# Antibody variants against a Gallaecimonas phosphatase-like domain

A site that mixes nonpolar side chains with amides, carboxylates and exposed backbone poses a chemical problem: a binder must cover the nonpolar surface without depriving the polar groups of hydrogen-bond partners. Here such a site spanned helices and loops of a Gallaecimonas protein containing a beta-lactamase hydrolase-like phosphatase-like domain.

Target sequence: MSLPVSACHQFSDTLYCAGQPSAAELAACRDQGVKTVINLTLSKEQPFDEAAEAKALGLGYHHLPIAGPLDMNPANCQALKALLAEAQGPVLLHCGTANRAGGMLAALAYHCDGQPLDQALALGRKGGLTQLEGAVRQCLCGGE

Starting antibody Fv: VH: QVQLQESGPGLVKPSETLSLTCTVSGFSVSRGVWHWVRQAPGKGLEWLGVIIGVDVTKYNTPFTSRLTISVDTSKNQFSLKLSSVTAADTAVYYCARERHQTLDHWGQGTLVTVSS VL: EIVLTQSPDFQSVTPKEKVTITCRASQSVGNWVHWYQQKPDQSPKLLIKHATTLDSGIPSRFSGSGSGTDFTLTINSLEAEDAATYYCQQIQDYPVTFGQGTKLEIK

This is the structural model for those sequences.
Amino acid sequence: MSLPVSACHQFSDTLYCAGQPSAAELAACRDQGVKTVINLTLSKEQPFDEAAEAKALGLGYHHLPIAGPLDMNPANCQALKALLAEAQGPVLLHCGTANRAGGMLAALAYHCDGQPLDQALALGRKGGLTQLEGAVRQCLCGGE
Amino acid sequence: QVQLQESGPGLVKPSETLSLTCTVSGFSVSRGVWHWVRQAPGKGLEWLGVIIGVDVTKYNTPFTSRLTISVDTSKNQFSLKLSSVTAADTAVYYCARERHQTLDHWGQGTLVTVSS
Amino acid sequence: EIVLTQSPDFQSVTPKEKVTITCRASQSVGNWVHWYQQKPDQSPKLLIKHATTLDSGIPSRFSGSGSGTDFTLTINSLEAEDAATYYCQQIQDYPVTFGQGTKLEIK
Repeated sequence: MSLPVSACHQFSDTLYCAGQPSAAELAACRDQGVKTVINLTLSKEQPFDEAAEAKALGLGYHHLPIAGPLDMNPANCQALKALLAEAQGPVLLHCGTANRAGGMLAALAYHCDGQPLDQALALGRKGGLTQLEGAVRQCLCGGE
Repeated sequence: QVQLQESGPGLVKPSETLSLTCTVSGFSVSRGVWHWVRQAPGKGLEWLGVIIGVDVTKYNTPFTSRLTISVDTSKNQFSLKLSSVTAADTAVYYCARERHQTLDHWGQGTLVTVSS
Repeated sequence: EIVLTQSPDFQSVTPKEKVTITCRASQSVGNWVHWYQQKPDQSPKLLIKHATTLDSGIPSRFSGSGSGTDFTLTINSLEAEDAATYYCQQIQDYPVTFGQGTKLEIK
């Protein structure tokens, strides 16, 4: 299933990663069965009051601001893991371009699930990690 | 192998800016995660901040208004500037590389004394 | 901010004794606690990572244990060269913090 949001990646049967939805795209995601939105953008980036729009649509909504790879630390990965475990699915996990969404899934796999770095990054790419991959690798392992 | 070496003036006057440079060899500064840590005489370790790449930083809360960490890729260095120093800023300053969430390589440290 | 409290601050020890140093975090840090050794006039040296894993080249008399909020560094048979100050560190969340240090001296 593909959602009508830019840079959409189906990570699993119940988890989609994407870029920033418009208000209309958010409504379309709800109509296609999305139950929960997890927004990784900073408040300053938001083009509209997404929390209010999600509430009006009856969607679960969580805001976990991630500015970039330094914020993909163990604390934020544990917060995202808890949100995903409790969420009613399907879930839309989004940022500006899906890069932070994919990056967080890589960091979560690495920090929380103990996966080897290359396997964690492959999961990140499945979730839309592209241009940030180099910086995410640096933050997770310090390079080599 | 990775090596780090701090350099800069050992004496800085109160109210002036402390400026230090960490020279990195054996590894590209643009590809690492770089920290500054200090230690006042007889005291413990105090984390100052971190930089990744050339432009993404986090600073310890007491230093957010006075601290700048930057990278010079052409010289393979990263630097610390601490403005408006007082005697409380007298310390040994260390640069360090983070790998796998640990500080696995440290410079030798350089003592900076803030005195009139 | 996550505060790390070490115990004891100072211990005078005899070679061959077993030494235990503790580190308690003000909130859970999982296994994201690391231990550093600092000998006089030297930079810190990574000793134990992720609570339990010895860094390469560290003698097996050192071991680490714990998770969550309570962590322990153990030196099973102290050697004279182990006289140093030991620091725990967390990197679960920013700011990065260190314990206040535990100084070991030889009797």

All structures and binding effects were computed rather than measured. Residues are numbered sequentially along each chain.

## Light-chain Gln92Tyr

Light-chain Gln92, in CDR-L3, lay against target Pro74 and Ala75 and hydrogen-bonded to Gln78. The predicted binding call for Gln92Tyr was a large gain, making this variant the running best. Tyrosine kept a backbone hydrogen bond with target Ala75 and packed against all three residues. Its broad ring probably covered this helix face better than a flexible amide did.

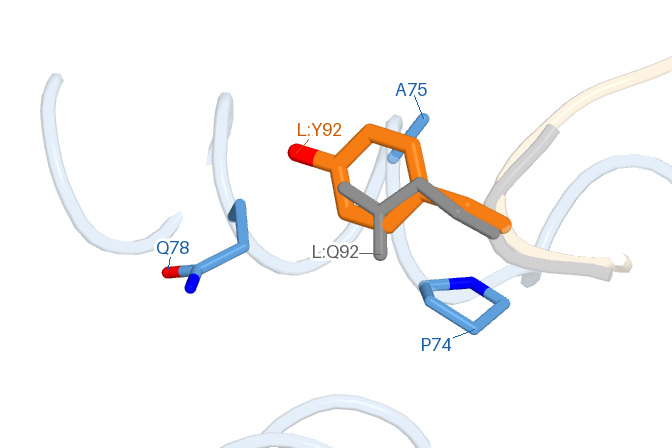
Light-chain Gln92Tyr, with the old side chain gray, the new one orange, and target Pro74, Ala75 and Gln78 blue. These views use one predicted model apiece and draw its polar contacts as dashes; the text goes by what most predictions agree on, which may be fewer bonds.

## Heavy-chain Ile52Ala/light-chain Ile91Met

Heavy-chain Ile52, in CDR-H2, contacted target Leu70 and Cys139, while light-chain Ile91 grazed target Pro74. Ile52Ala/Ile91Met registered as a predicted improvement on the running best, and both mutations were kept. Alanine retained only the Leu70 contact, and methionine remained peripheral. The smaller side chain may have relieved crowding, but neither mutation was tested alone.

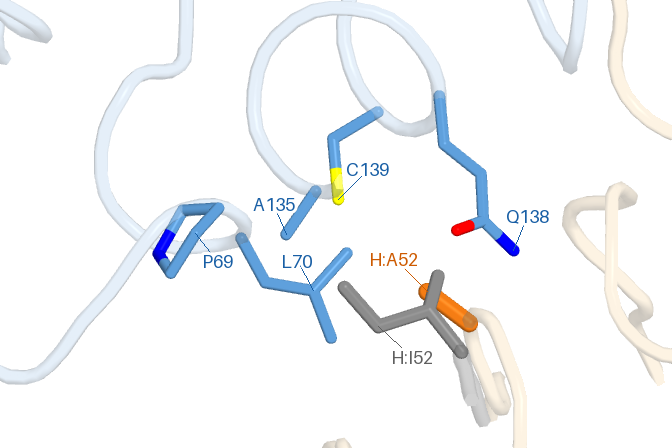
Heavy-chain Ile52Ala with target Pro69, Leu70, Ala135, Gln138 and Cys139.

## Light-chain Tyr92Gln

Light-chain Tyr92 covered target Pro74, Ala75 and Gln78. Judged against the running best, Tyr92Gln conferred diminished predicted binding, so tyrosine stayed. Glutamine regained its hydrogen bond to target Gln78 but packed only against Ala75, suggesting that the bond could not repay the lost ring contact.

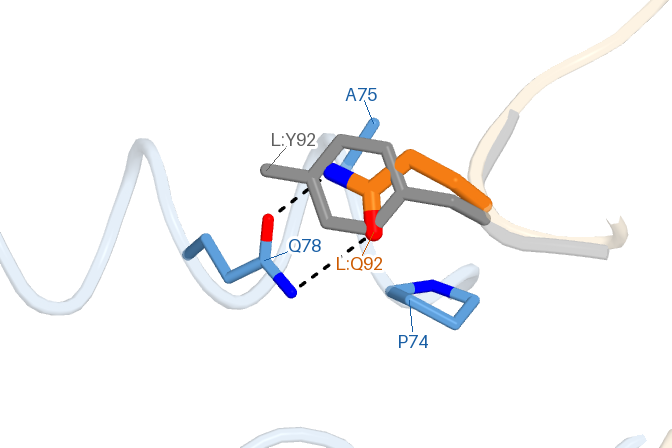
Light-chain Tyr92Gln with target Pro74, Ala75 and Gln78.

## Heavy-chain Ser30Leu/Gln101Ile

The backbone of heavy-chain Ser30, in CDR-H1, hydrogen-bonded to target Gln138. Heavy-chain Gln101, in CDR-H3, touched target His111 and bonded to the Leu140 backbone. The Ser30Leu/Gln101Ile variant's modelled engagement remained about steady, and it was not kept. Leucine preserved the backbone bond, while isoleucine traded the Leu140 bond for contact with target Pro74, perhaps an even exchange. Light-chain Tyr94 also gained contacts with target Leu70 and Asn73.

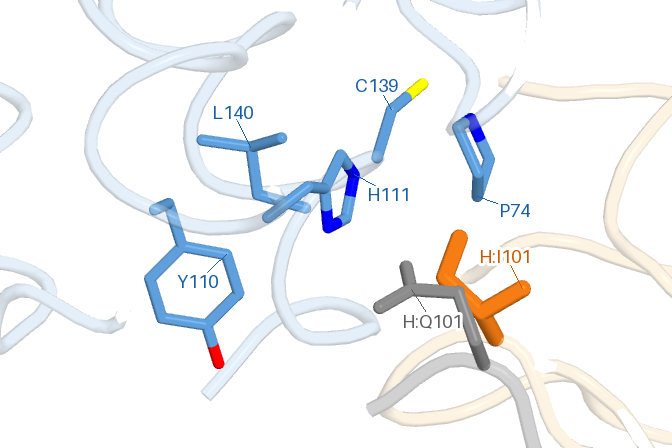
Heavy-chain Gln101Ile with target Pro74, Tyr110, His111, Cys139 and Leu140.

## Heavy-chain Gly53Arg/light-chain Tyr92Glu

Heavy-chain Gly53 scarcely reached target Gln138, whereas light-chain Tyr92 spanned target Pro74, Ala75 and Gln78. Due to Gly53Arg/Tyr92Glu, the predicted interaction was undermined, and the pair was dropped. Arginine reached target Ala135, but glutamate lost Gln78. Exchanging a ring for a charge beside nonpolar residues was a plausible cost, although arginine may have contributed.

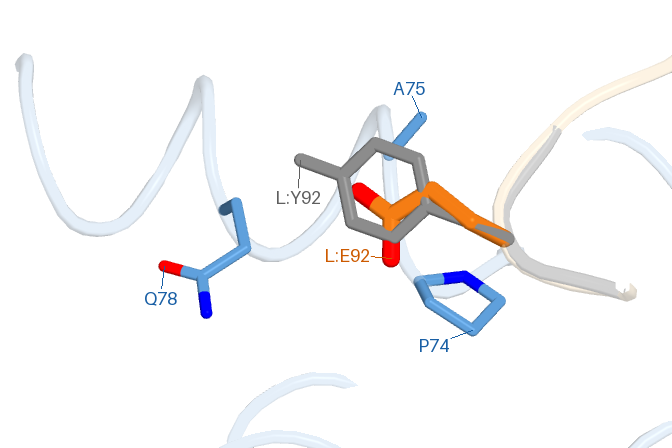
Light-chain Tyr92Glu with target Pro74, Ala75 and Gln78.

## Heavy-chain Arg31Gly

Heavy-chain Arg31 only brushed target Gln138, Gly142 and Gly143 in the running best. The computed binding call for Arg31Gly was essentially no change, and arginine stayed. Glycine made the same marginal contacts, so the long side chain apparently added little.

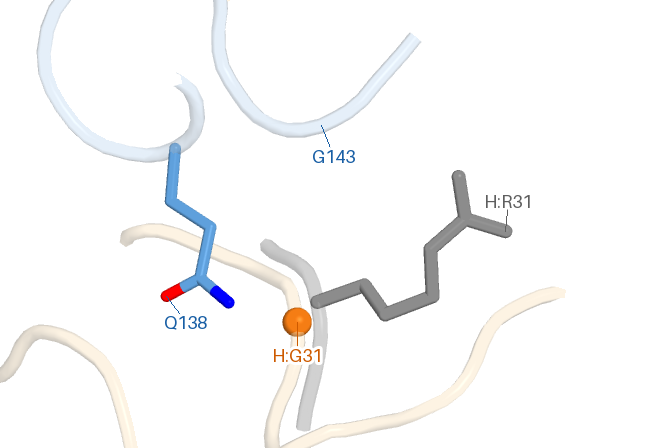
Heavy-chain Arg31Gly with target Gln138 and Gly143.

## Heavy-chain Val56Leu/light-chain Val33Leu

Heavy-chain Val56, in CDR-H2, rested on target Leu70, while light-chain Val33 had no persistent target contact. Val56Leu/Val33Leu was a predicted improvement and became the running best. Heavy-chain Leu56 reached target Pro69 as well as Leu70, whereas light-chain Leu33 stayed out of contact. Wider nonpolar coverage was a likely explanation, though an indirect light-chain effect could not be excluded.

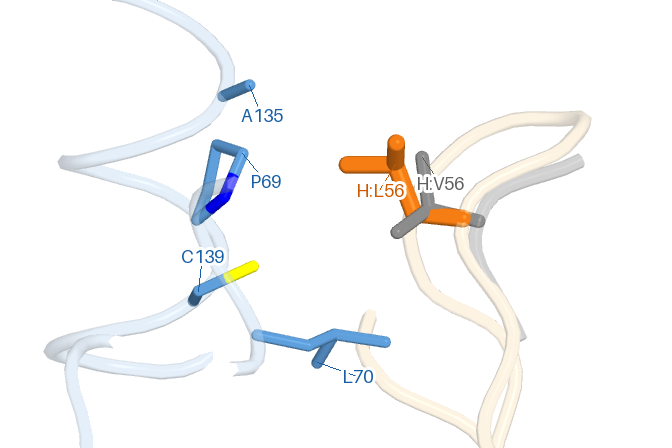
Heavy-chain Val56Leu with target Pro69, Leu70, Ala135 and Cys139.

## Heavy-chain Glu98Gly/Arg99Trp

In CDR-H3, heavy-chain Glu98 skirted target Cys139 and Gly142, while heavy-chain Arg99 lay on target Gly142 and bonded to the Gly143 backbone. The Glu98Gly/Arg99Trp variant's predicted engagement held roughly steady, and it was set aside. Tryptophan spread across target Gly142 to Glu144, and further contacts formed elsewhere. These gains may only have offset the lost bond and the flexibility introduced by glycine.

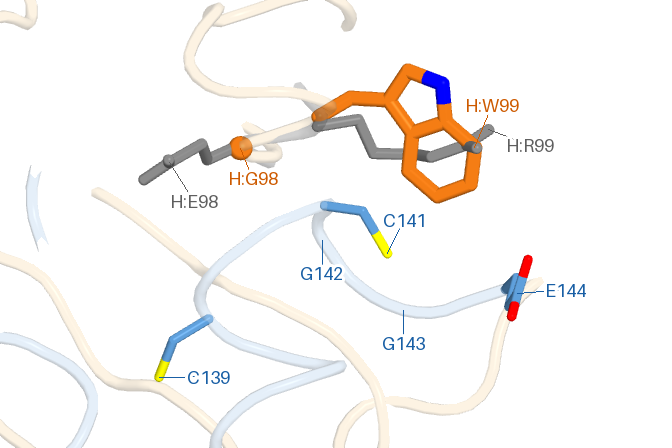
Heavy-chain Glu98Gly/Arg99Trp with target Cys139 and Cys141 to Glu144.

## Heavy-chain Arg99Leu

Heavy-chain Arg99, which contacted target Gly142 and Gly143, was next changed alone. Against the running best, Arg99Leu conferred no clear change in predicted binding and was not adopted. Leucine still met target Gly142, but the Gly143 bond disappeared, as did a backbone bond between heavy-chain His100 and target Cys141. Arginine's charge appeared dispensable.

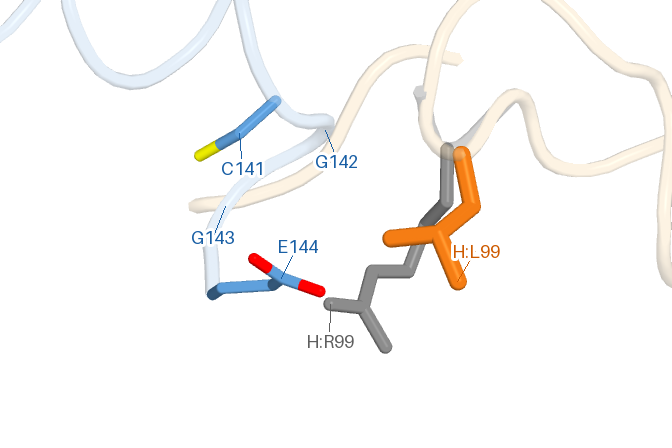
Heavy-chain Arg99Leu with target Cys141 to Glu144.

## Heavy-chain Ala52Ile/light-chain Tyr92Leu

Heavy-chain Ala52 touched target Leu70, and light-chain Tyr92 covered target Pro74, Ala75 and Gln78. With Ala52Ile/Tyr92Leu, the modelled interaction was severely undermined, and both mutations were discarded. Leucine did not reach target Gln78. Isoleucine regained target Cys139, but despite some gains elsewhere, heavy-chain Leu56 lost target Leu70, and heavy-chain Gly32 and Val33 lost target Gln138. Added bulk may have displaced neighbouring residues, compounding the loss of the ring.

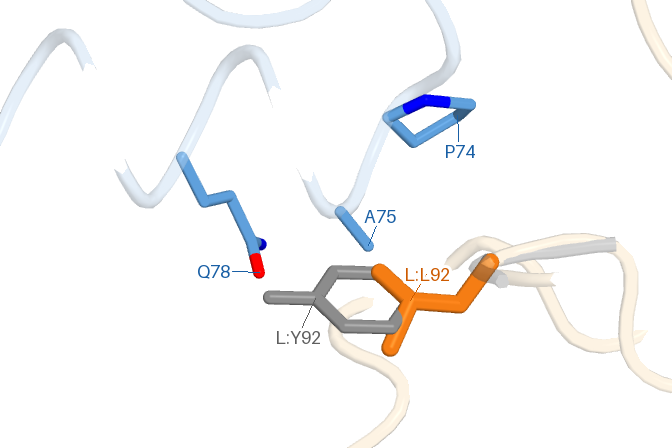
Light-chain Tyr92Leu with target Pro74, Ala75 and Gln78.

## Light-chain Trp32Tyr

Light-chain Trp32, in CDR-L1, leaned against target Pro74 and His111. The predicted binding call for Trp32Tyr was no appreciable change, so tryptophan remained. Tyrosine kept both contacts and added a hydrogen bond to His111, while heavy-chain Arg99 lost its bond to target Gly143. Either ring seemed adequate.

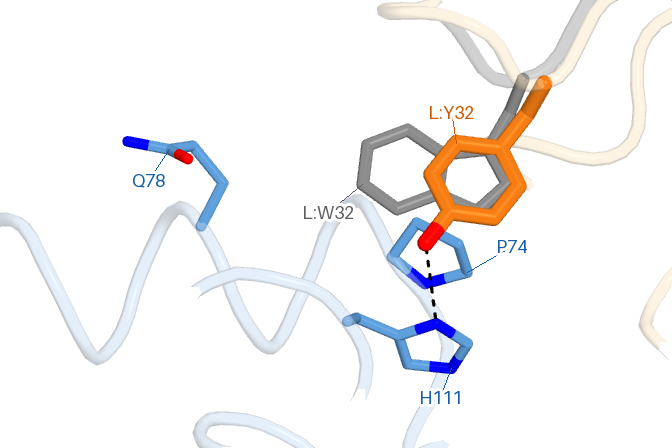
Light-chain Trp32Tyr with target Pro74, Gln78 and His111.

## Heavy-chain Ser30Tyr

Heavy-chain Ser30 engaged target Gln138 through a backbone hydrogen bond. Ser30Tyr was computed to be about level with the running best and was not kept. That bond persisted and the ring found no partner, probably explaining the tolerance. Heavy-chain Arg31, Ala52 and Arg99 lost contacts without evident cost.

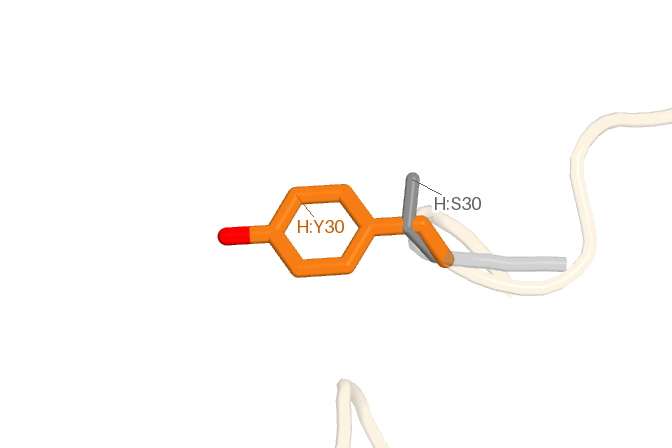
Heavy-chain Ser30Tyr, with no target residue near enough to be drawn.

## Heavy-chain Val33Leu/light-chain Tyr94Asn

Heavy-chain Val33 sat against target Gln138, and light-chain Tyr94 grazed target Leu70 and Asn73. The Val33Leu/Tyr94Asn variant's expected engagement stayed about the same, leaving the running best in place. Leucine contacted target Cys139 and Gly142 instead, while asparagine remained marginal. With heavy-chain Val50 replacing heavy-chain Lys58 against target Leu70, packing seemed merely redistributed.

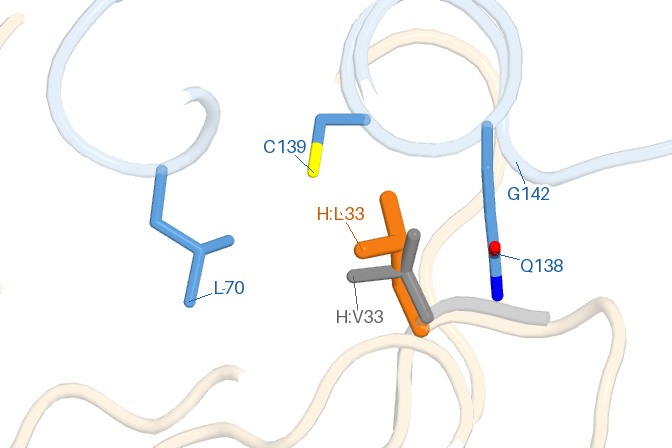
Heavy-chain Val33Leu with target Leu70, Gln138, Cys139 and Gly142.

## Heavy-chain Gly32Asn/Gln101Leu

Heavy-chain Gly32 made a backbone bond to target Gln138, and heavy-chain Gln101 contacted target His111 and Leu140. Under Gly32Asn/Gln101Leu, the predicted interaction was largely undisturbed, and neither mutation was retained. Asparagine kept the backbone bond and, along with CDR-H1 neighbours, bonded to target Glu144. Leucine exchanged target Leu140 for Pro74. Bonds to the target's presumably mobile terminus may have been worth little.

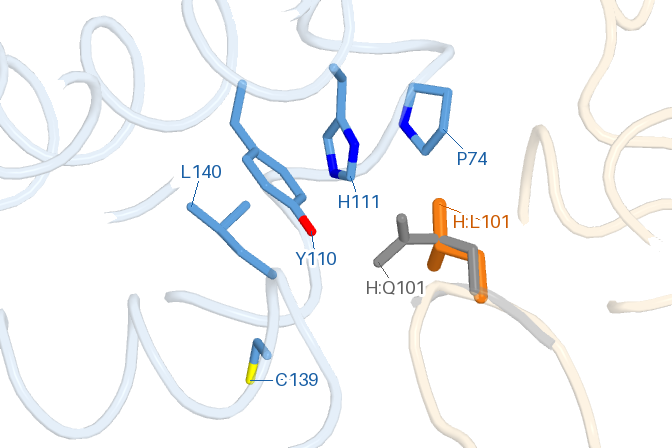
Heavy-chain Gln101Leu with target Pro74, Tyr110, His111, Cys139 and Leu140.

## Heavy-chain Gly53Asn

Heavy-chain Gly53, in CDR-H2, made only glancing contact with target Gln138. Relative to the running best, Gly53Asn conferred no real change in computed binding, and glycine stayed. Asparagine met target Ala135 and formed a backbone bond to Gln138, but heavy-chain Ala52 lost target Leu70, possibly cancelling the benefit.

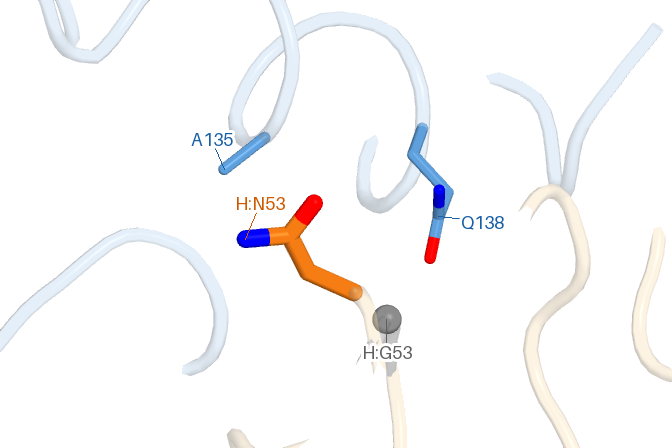
Heavy-chain Gly53Asn with target Ala135 and Gln138.

## Light-chain Trp32Tyr/Asp93Asn

Light-chain Trp32 contacted target Pro74 and His111, while light-chain Asp93 bonded to target Asn73 and touched Ala75. The predicted binding call for Trp32Tyr/Asp93Asn was about even, and the pair was not kept. Tyrosine again bonded to target His111, and asparagine reproduced aspartate's contacts, suggesting that these needed no charge.

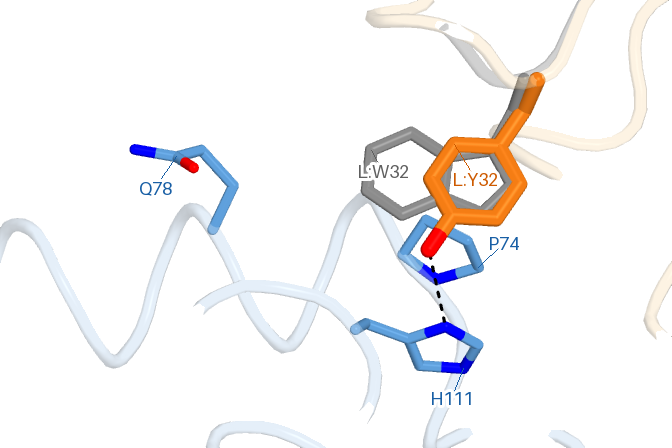
Light-chain Trp32Tyr with target Pro74, Gln78 and His111.

## Heavy-chain Arg31Ser/Val33His

In the running best, heavy-chain Arg31 made a backbone bond to target Gln138, against which heavy-chain Val33 packed. Arg31Ser/Val33His registered as a large predicted regression and was rejected. Histidine bonded to the backbone of target Gln138 and Cys139, but heavy-chain positions 31 and 32 lost their Gln138 bonds, and heavy-chain Arg99 lost target Gly142 and Gly143. Because Arg31Gly had been tolerated earlier, the bulky, polar histidine was the likelier cause, although it was never isolated.

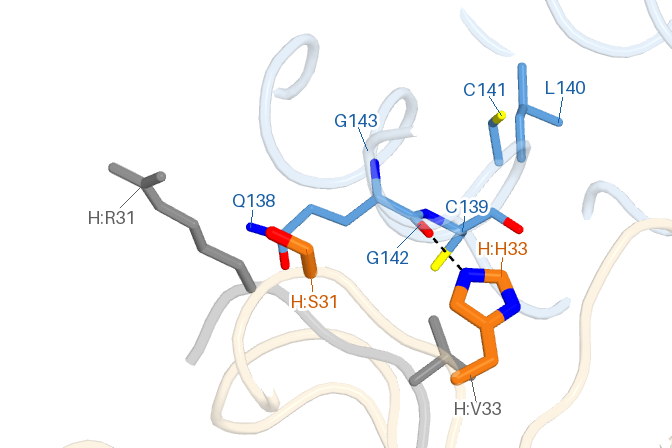
Heavy-chain Arg31Ser/Val33His with target Gln138 to Gly143.

## The best design and the site's preferences

The best design carried heavy-chain Ile52Ala/Val56Leu and light-chain Val33Leu/Ile91Met/Gln92Tyr. It was predicted to bind far better than the start, with a confidently modelled interface.

Final sequence: VH: QVQLQESGPGLVKPSETLSLTCTVSGFSVSRGVWHWVRQAPGKGLEWLGVIAGVDLTKYNTPFTSRLTISVDTSKNQFSLKLSSVTAADTAVYYCARERHQTLDHWGQGTLVTVSS VL: EIVLTQSPDFQSVTPKEKVTITCRASQSVGNWLHWYQQKPDQSPKLLIKHATTLDSGIPSRFSGSGSGTDFTLTINSLEAEDAATYYCQQMYDYPVTFGQGTKLEIK

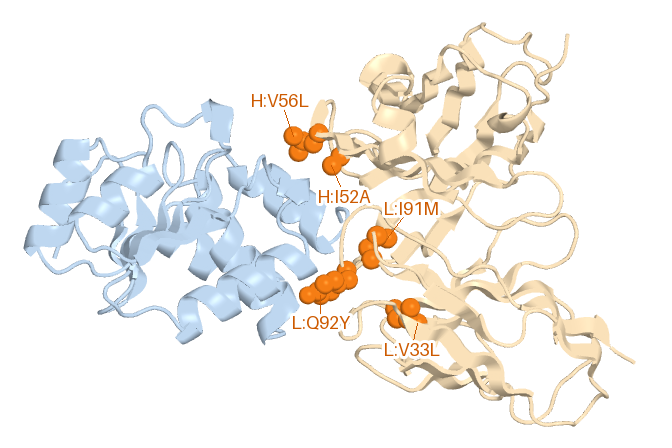
The final complex, with the target pale blue, the binder pale orange, and side chains differing from the start as orange spheres.

The predictions most clearly favored tyrosine at light-chain position 92, covering target Pro74, Ala75 and Gln78. Nearby, either tryptophan or tyrosine served at light-chain position 32, and aspartate or asparagine at 93. Around target Pro69 and Leu70, they favored a small residue at heavy-chain position 52 and a longer aliphatic one at 56, although both preferences rested on paired mutations.

Heavy-chain residues 30 to 32 held target Gln138 through their backbone, with valine or leucine accepted at heavy-chain position 33. Heavy-chain Lys58 formed a salt bridge with target Asp71, and heavy-chain His100 bonded to target Tyr110 and Cys141, but neither was varied. Heavy-chain positions 99 and 101 tolerated nonpolar replacements, and extra contacts with the target's terminal loop brought no predicted gain. The predictions disfavored glutamine at light-chain position 92, along with combinations placing glutamate or leucine there, isoleucine at heavy-chain position 52, or histidine at heavy-chain position 33.